# Substitutions in a minibinder against a RelE/ParE family toxin

A lysine on a β-strand, carrying a positive charge among nonpolar leucines, is the most distinctive residue of the site examined here. It belongs to the target, a type II toxin-antitoxin system RelE/ParE family toxin from an Erysipelotrichia bacterium. All structures and binding outcomes below are computed, and none is measured experimentally.

Target sequence: MNFRVYFSKYAYQQLNQLEEANRVLLLGWLKKNLEGTNAPRLLGHPLKNILFGHYKFVVGRFRLLILIEDKKLVVLKINETK

Starting minibinder, 67 residues: MSKEKIIDILEELIDVPGLLKPGKRREAERLLKKLIEAIKKNNLEKAEEYIEELKKIYQEDFKSDAN

That lysine is target K77. Each candidate is made from the running best, initially the starting design, which has no reliable placement on the target.

## Candidate 1: D65Y

D65Y, in binder helix 3, is predicted to diminish binding. An aromatic ring replaces a carboxylate, but neither version docks reliably, so contacts cannot explain the loss.

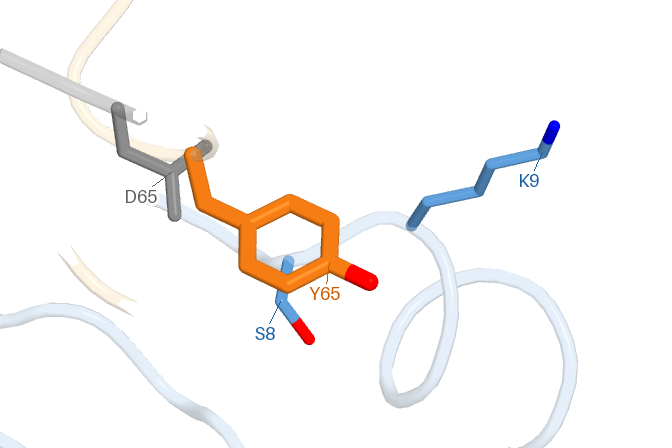
D65Y near target S8 and K9, with the old binder laid onto the new pose (old side chain gray, new one orange, target residues blue). Dashes in these pictures mark polar contacts in a single prediction; the text counts only contacts that most of the models share.

## Candidate 2: L19F

In helix 1, L19F gives a predicted loss against the starting design. The larger hydrophobic side chain leaves the binder's placement uncertain, and the substitution is dropped.

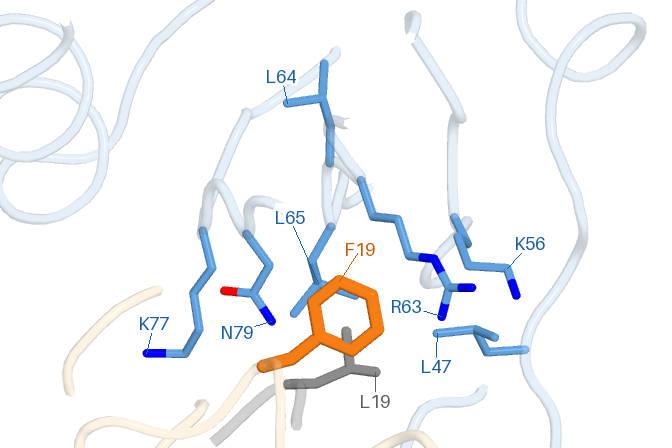
L19F with target L47, K56, R63, L64, L65, K77 and N79.

## Candidate 3: I9L, G18E, L20E, D65E

Combining I9L and G18E in helix 1, L20E in the following loop and D65E in helix 3 is computed to be unfavorable. The set adds negative charge, but there is no dependable interface from which to judge its role.

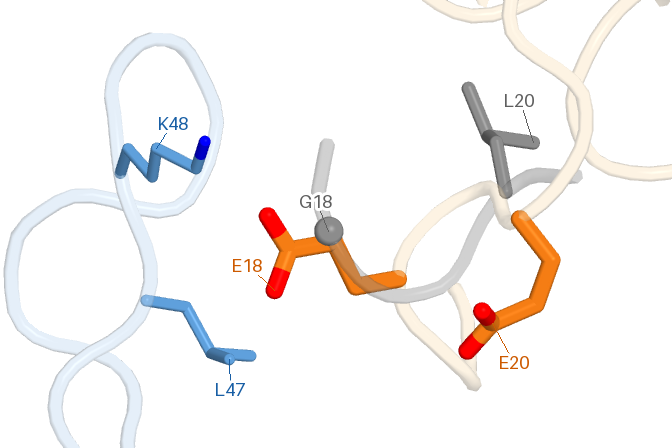
G18E and L20E near target L47 and K48, with the old binder laid onto the new pose.

## Candidate 4: D8E, L19M, L54Y, D61N

D8E and L19M in helix 1, with L54Y and D61N in helix 3, are predicted to be deleterious. The docking remains unresolved, and no single substitution can be blamed.

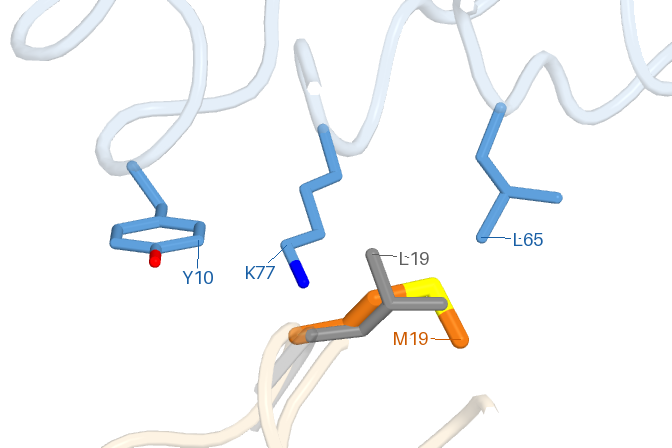
L19M near target Y10, L65 and K77, with the old binder superposed on the new pose.

## Candidate 5: L13K, L54A, D61S, F62Y

A predicted loss follows from L13K in helix 1 plus L54A, D61S and F62Y in helix 3. The binder gives up two leucines and still finds no definite position. The starting design remains the running best.

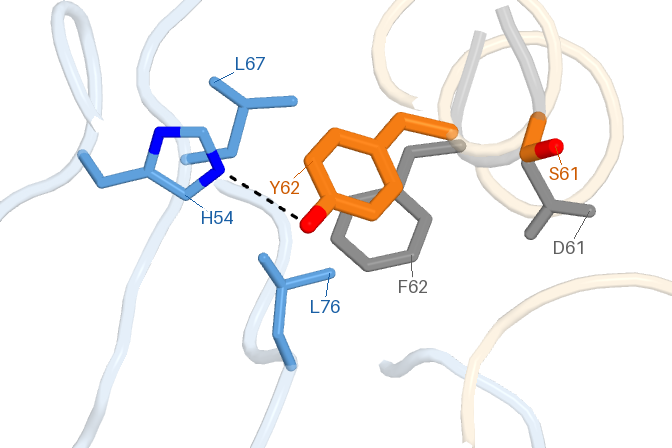
F62Y and D61S near target H54, L67 and L76, with the old binder superposed on the new pose.

## Candidate 6: E11L, I14L, L19F, N67Q

E11L, I14L and L19F in helix 1, with N67Q at the C-terminus, are predicted to boost binding, and this candidate becomes the running best. The binder now has a defined placement. Its F19 lies against target R63, L64, L65, K77 and N79 and makes a backbone hydrogen bond to K77. Leucines and the aliphatic stems of arginine and lysine offer a suitable surface for an aromatic ring.

Binder L11, L14 and Q67 make no lasting target contact. Yet L19F alone is a predicted loss in candidate 2, so at least one of them evidently contributes, perhaps by shaping the binder.

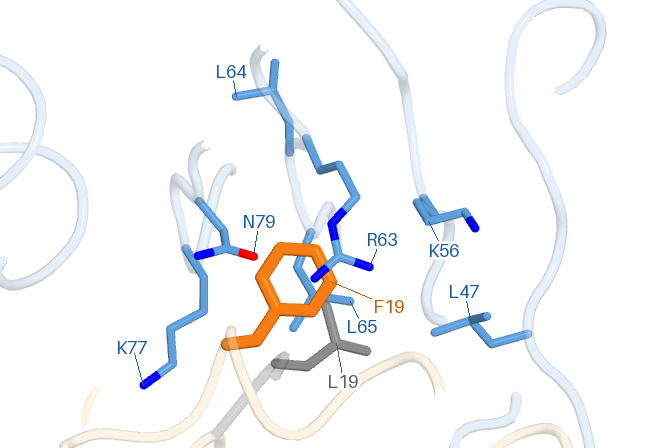
L19F among target L47, K56, R63, L64, L65, K77 and N79.

## Candidate 7: D65Y

On the new running best, D65Y is predicted to diminish binding sharply. Binder D65 rests against target Y10 and forms a salt bridge with target K77, whereas the tyrosine variant cannot be placed reliably. The charge pair may help to hold this version of the binder in position.

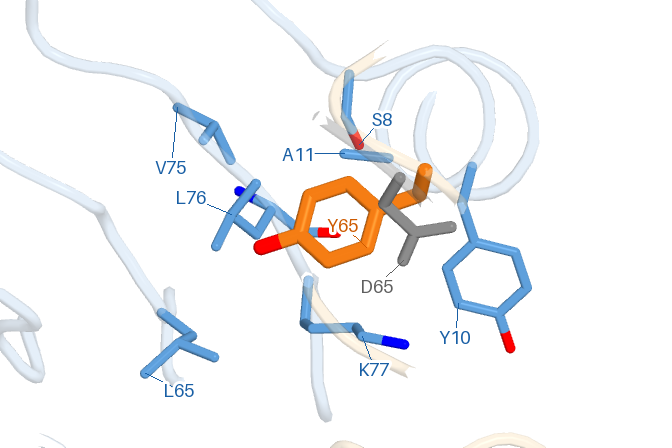
D65Y near target S8, Y10, L65, L76 and K77, with the variant laid onto the earlier design's pose.

## Candidate 8: D61E

The helix 3 substitution D61E is computed to be strongly unfavorable. Binder D61 also forms a salt bridge with target K77, and with glutamate the docking becomes uncertain. Because the charge is preserved, side-chain reach or geometry probably matters in this background.

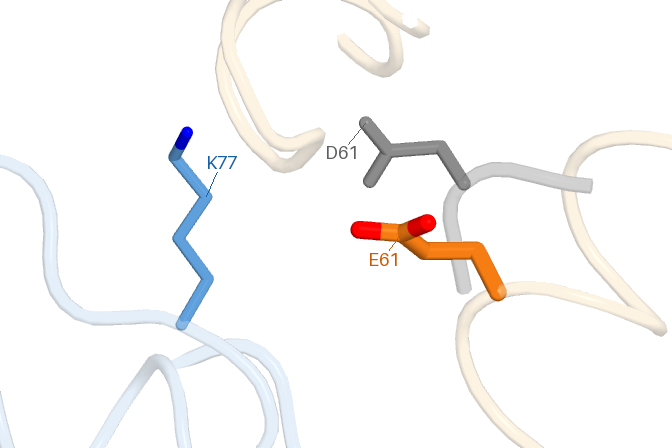
D61E beside target K77.

## Candidate 9: Y58V

Y58V, also in helix 3, produces a large predicted loss. Binder Y58 leans on target L51, and the valine variant loses its defined placement. Valine may be too short to cover this hydrophobic loop residue, and its β-branching is less suited to a helix.

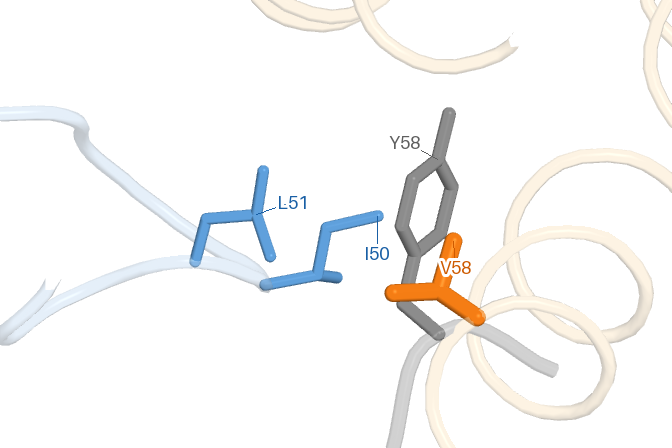
Y58V beside target I50 and L51.

## Candidate 10: P17L

P17L in helix 1 brings a large predicted gain and is carried forward. Neither residue holds a steady contact with the target, so the effect appears indirect. Leucine restores the backbone NH that proline lacks and may let the helix settle differently.

Elsewhere, binder Q59 and D65 gain hydrogen bonds to the backbone of target I50 and K9, respectively. Binder E12 loses its hydrogen bond to target N49, while binder F62 and D65 lose their packing against target H54 and Y10.

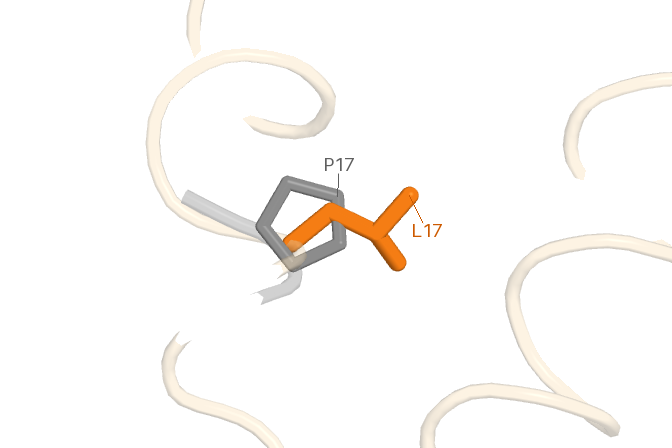
P17L, with no target residue close enough to be drawn.

## Candidate 11: L13F, Y58F

Together, L13F in helix 1 and Y58F in helix 3 are predicted to be beneficial, and both are kept. Binder F13 retains the leucine's contact with target I50. Binder Y58 by now only grazes target L51, whereas F58 sits against I50. Two nonpolar rings may enclose that isoleucine more fully, although their contributions are not separated.

Binder E12 also gains packing and hydrogen bonds with target N49 while leaving target L51. Binder D8 loses a salt bridge to target K48, and binder D15 a backbone hydrogen bond to target R63.

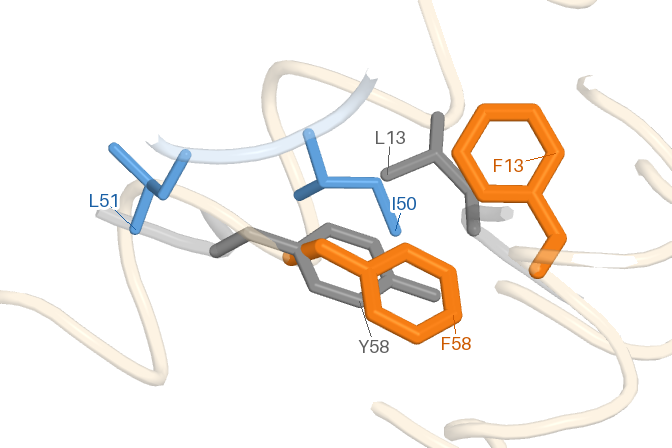
L13F and Y58F with target I50 and L51.

## Candidate 12: Q59Y

Q59Y in helix 3 is predicted to diminish binding and is not retained. Binder Q59 hydrogen-bonds to the backbone of target I50 and nestles against I50 and L51. Tyrosine merely brushes L51, and binder K63 loses its contact with that leucine. The flexible amide seems to fit this loop better than a rigid ring.

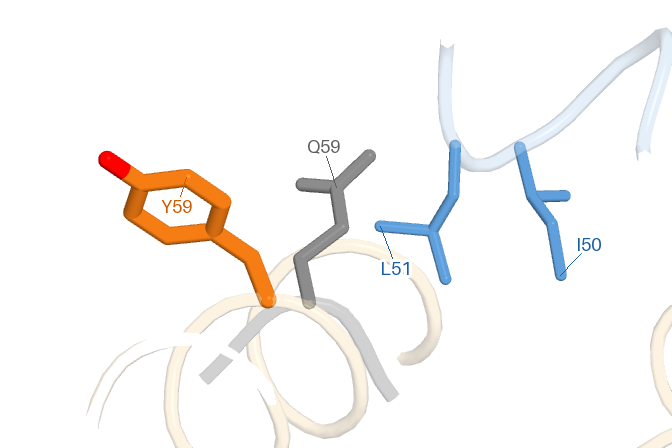
Q59Y next to target I50 and L51.

## Candidate 13: K5E, E12K, L20M, D65N

K5E and E12K in helix 1, L20M in the loop and D65N in helix 3 are predicted to be severely deleterious. No reliable docking survives.

In the running best, binder E12 hydrogen-bonds to the backbone of target K48, N49 and I50. A carboxylate can accept bonds from backbone NH groups and lysine cannot, making E12K a plausible cause. However, the set also replaces binder K5, which hydrogen-bonds to target N49, binder D65, which pairs with target K77, and binder L20, which skims K77. The cause is therefore not isolated.

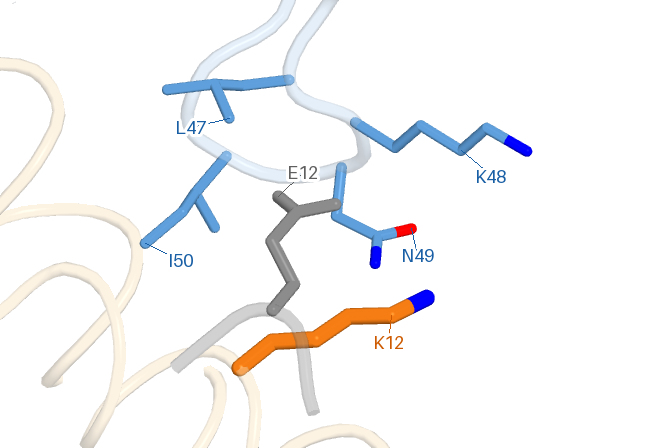
E12K with target L47, K48, N49 and I50.

## Candidate 14: D15Y, K21R, D61E, D65Y

The combination of D15Y in helix 1, K21R in the loop, and D61E and D65Y in helix 3 is computed to be favorable and becomes the running best. Binder Y15 gives up a salt bridge to target K56, but lies against target H45 and K56 and makes a backbone hydrogen bond to the latter. Binder Y65 loses the salt bridge to target K77, keeps its backbone hydrogen bond to target S8, and extends its packing from target Y10 and K77 to L65 and L76. Binder E61 has no stable contact, and binder R21 touches target Y10 more lightly than K21 does.

Binder G18 and Q67 gain backbone hydrogen bonds to target N79 and K9, respectively. Binder F19 loses its hydrogen bond to target K77, and binder E12 and Q59 lose packing against target K48 and I50.

D61E and D65Y each give a large predicted loss alone in candidates 8 and 7. Broader aromatic packing may now compensate for the salt bridges, helped by the accompanying substitutions or by those adopted in between.

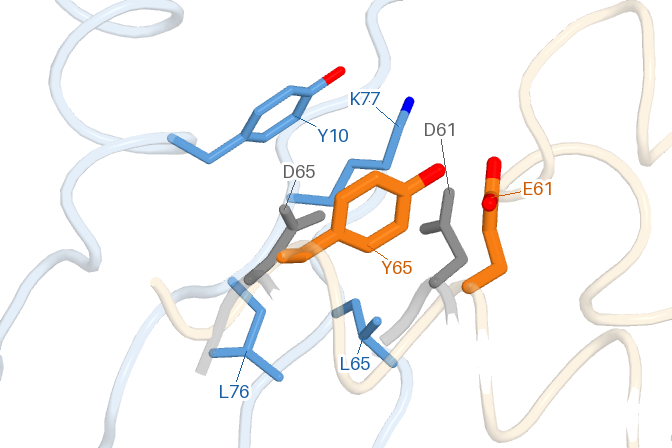
D65Y and D61E with target Y10, L65, L76 and K77.

## Candidate 15: F13W, F19D, Y65V, Q67S

A large predicted loss results from F13W and F19D in helix 1, Y65V in helix 3 and the terminal Q67S. The binder's placement is no longer defined. F19D puts a charge where a ring covers the target's strands, and Y65V shrinks the side chain spanning target Y10, L65, L76 and K77. Either could be responsible, as could added bulk at target I50 or disturbance of binder Q67's backbone bonds to target K9 and Y10.

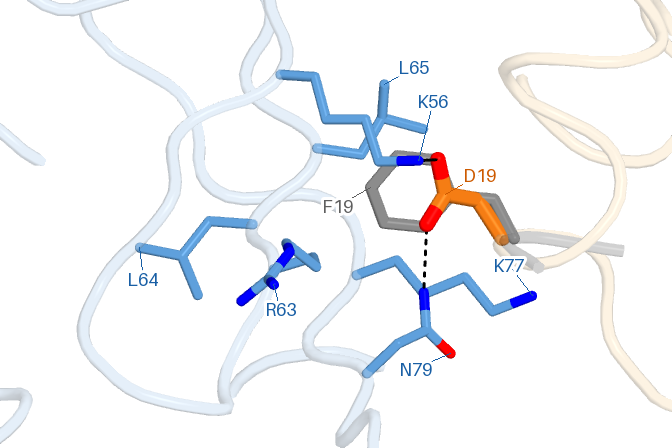
F19D among target K56, R63, L64, L65, K77 and N79.

## Candidate 16: K5I

K5I in helix 1 is predicted to be about neutral, and the running best is unchanged. Binder K5 hydrogen-bonds to target N49, while isoleucine makes no persistent contact. The bond appears dispensable, possibly because binder D8 and E12 also engage N49.

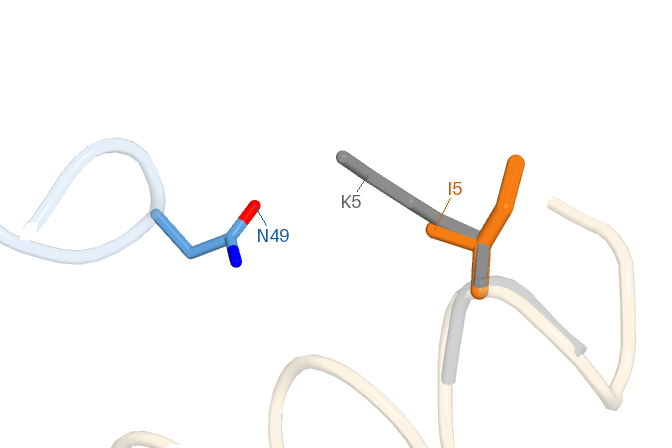
K5I near target N49.

## The resulting design

Candidate 14 is the best overall, with a confidently modelled interface and a large predicted gain over the start. It carries E11L, L13F, I14L, D15Y, P17L, L19F, K21R, Y58F, D61E, D65Y and N67Q.

Final sequence: MSKEKIIDILLEFLYVLGFLRPGKRREAERLLKKLIEAIKKNNLEKAEEYIEELKKIFQEEFKSYAQ

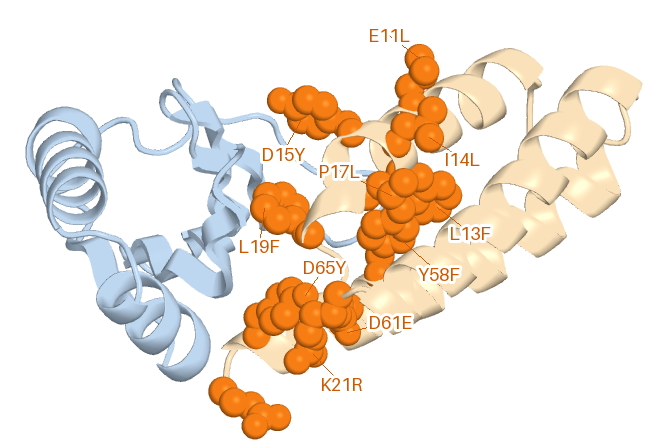
The whole final complex, with the target pale blue, the binder pale orange and side chains that differ from the start as orange spheres.

## What the target wants from a binder

The predictions favor aromatic side chains over the target's strands and their surroundings. Binder F19 and Y65 both cover target L65 and K77, binder Y15 meets target H45 and K56, and binder F62 spans target L51, H54 and L65. The substituted rings enter in combinations, so their individual value is inferred.

At the target's L47–L51 loop, the models favor mixed chemistry: nonpolar rings at binder 13 and 58 around target I50, with glutamate at binder 12 and glutamine at binder 59 to hydrogen-bond to the loop's backbone. Leucine is strongly preferred to proline at binder 17, despite making no steady contact.

The predictions argue against valine at binder 58 and tyrosine at 59 and, less certainly, against charge reversal at 12, an acid at 19 or valine at 65. Replacing either binder aspartate that pairs with target K77 calls for caution, since such changes are computed to be favorable only alongside other substitutions in a more developed interface.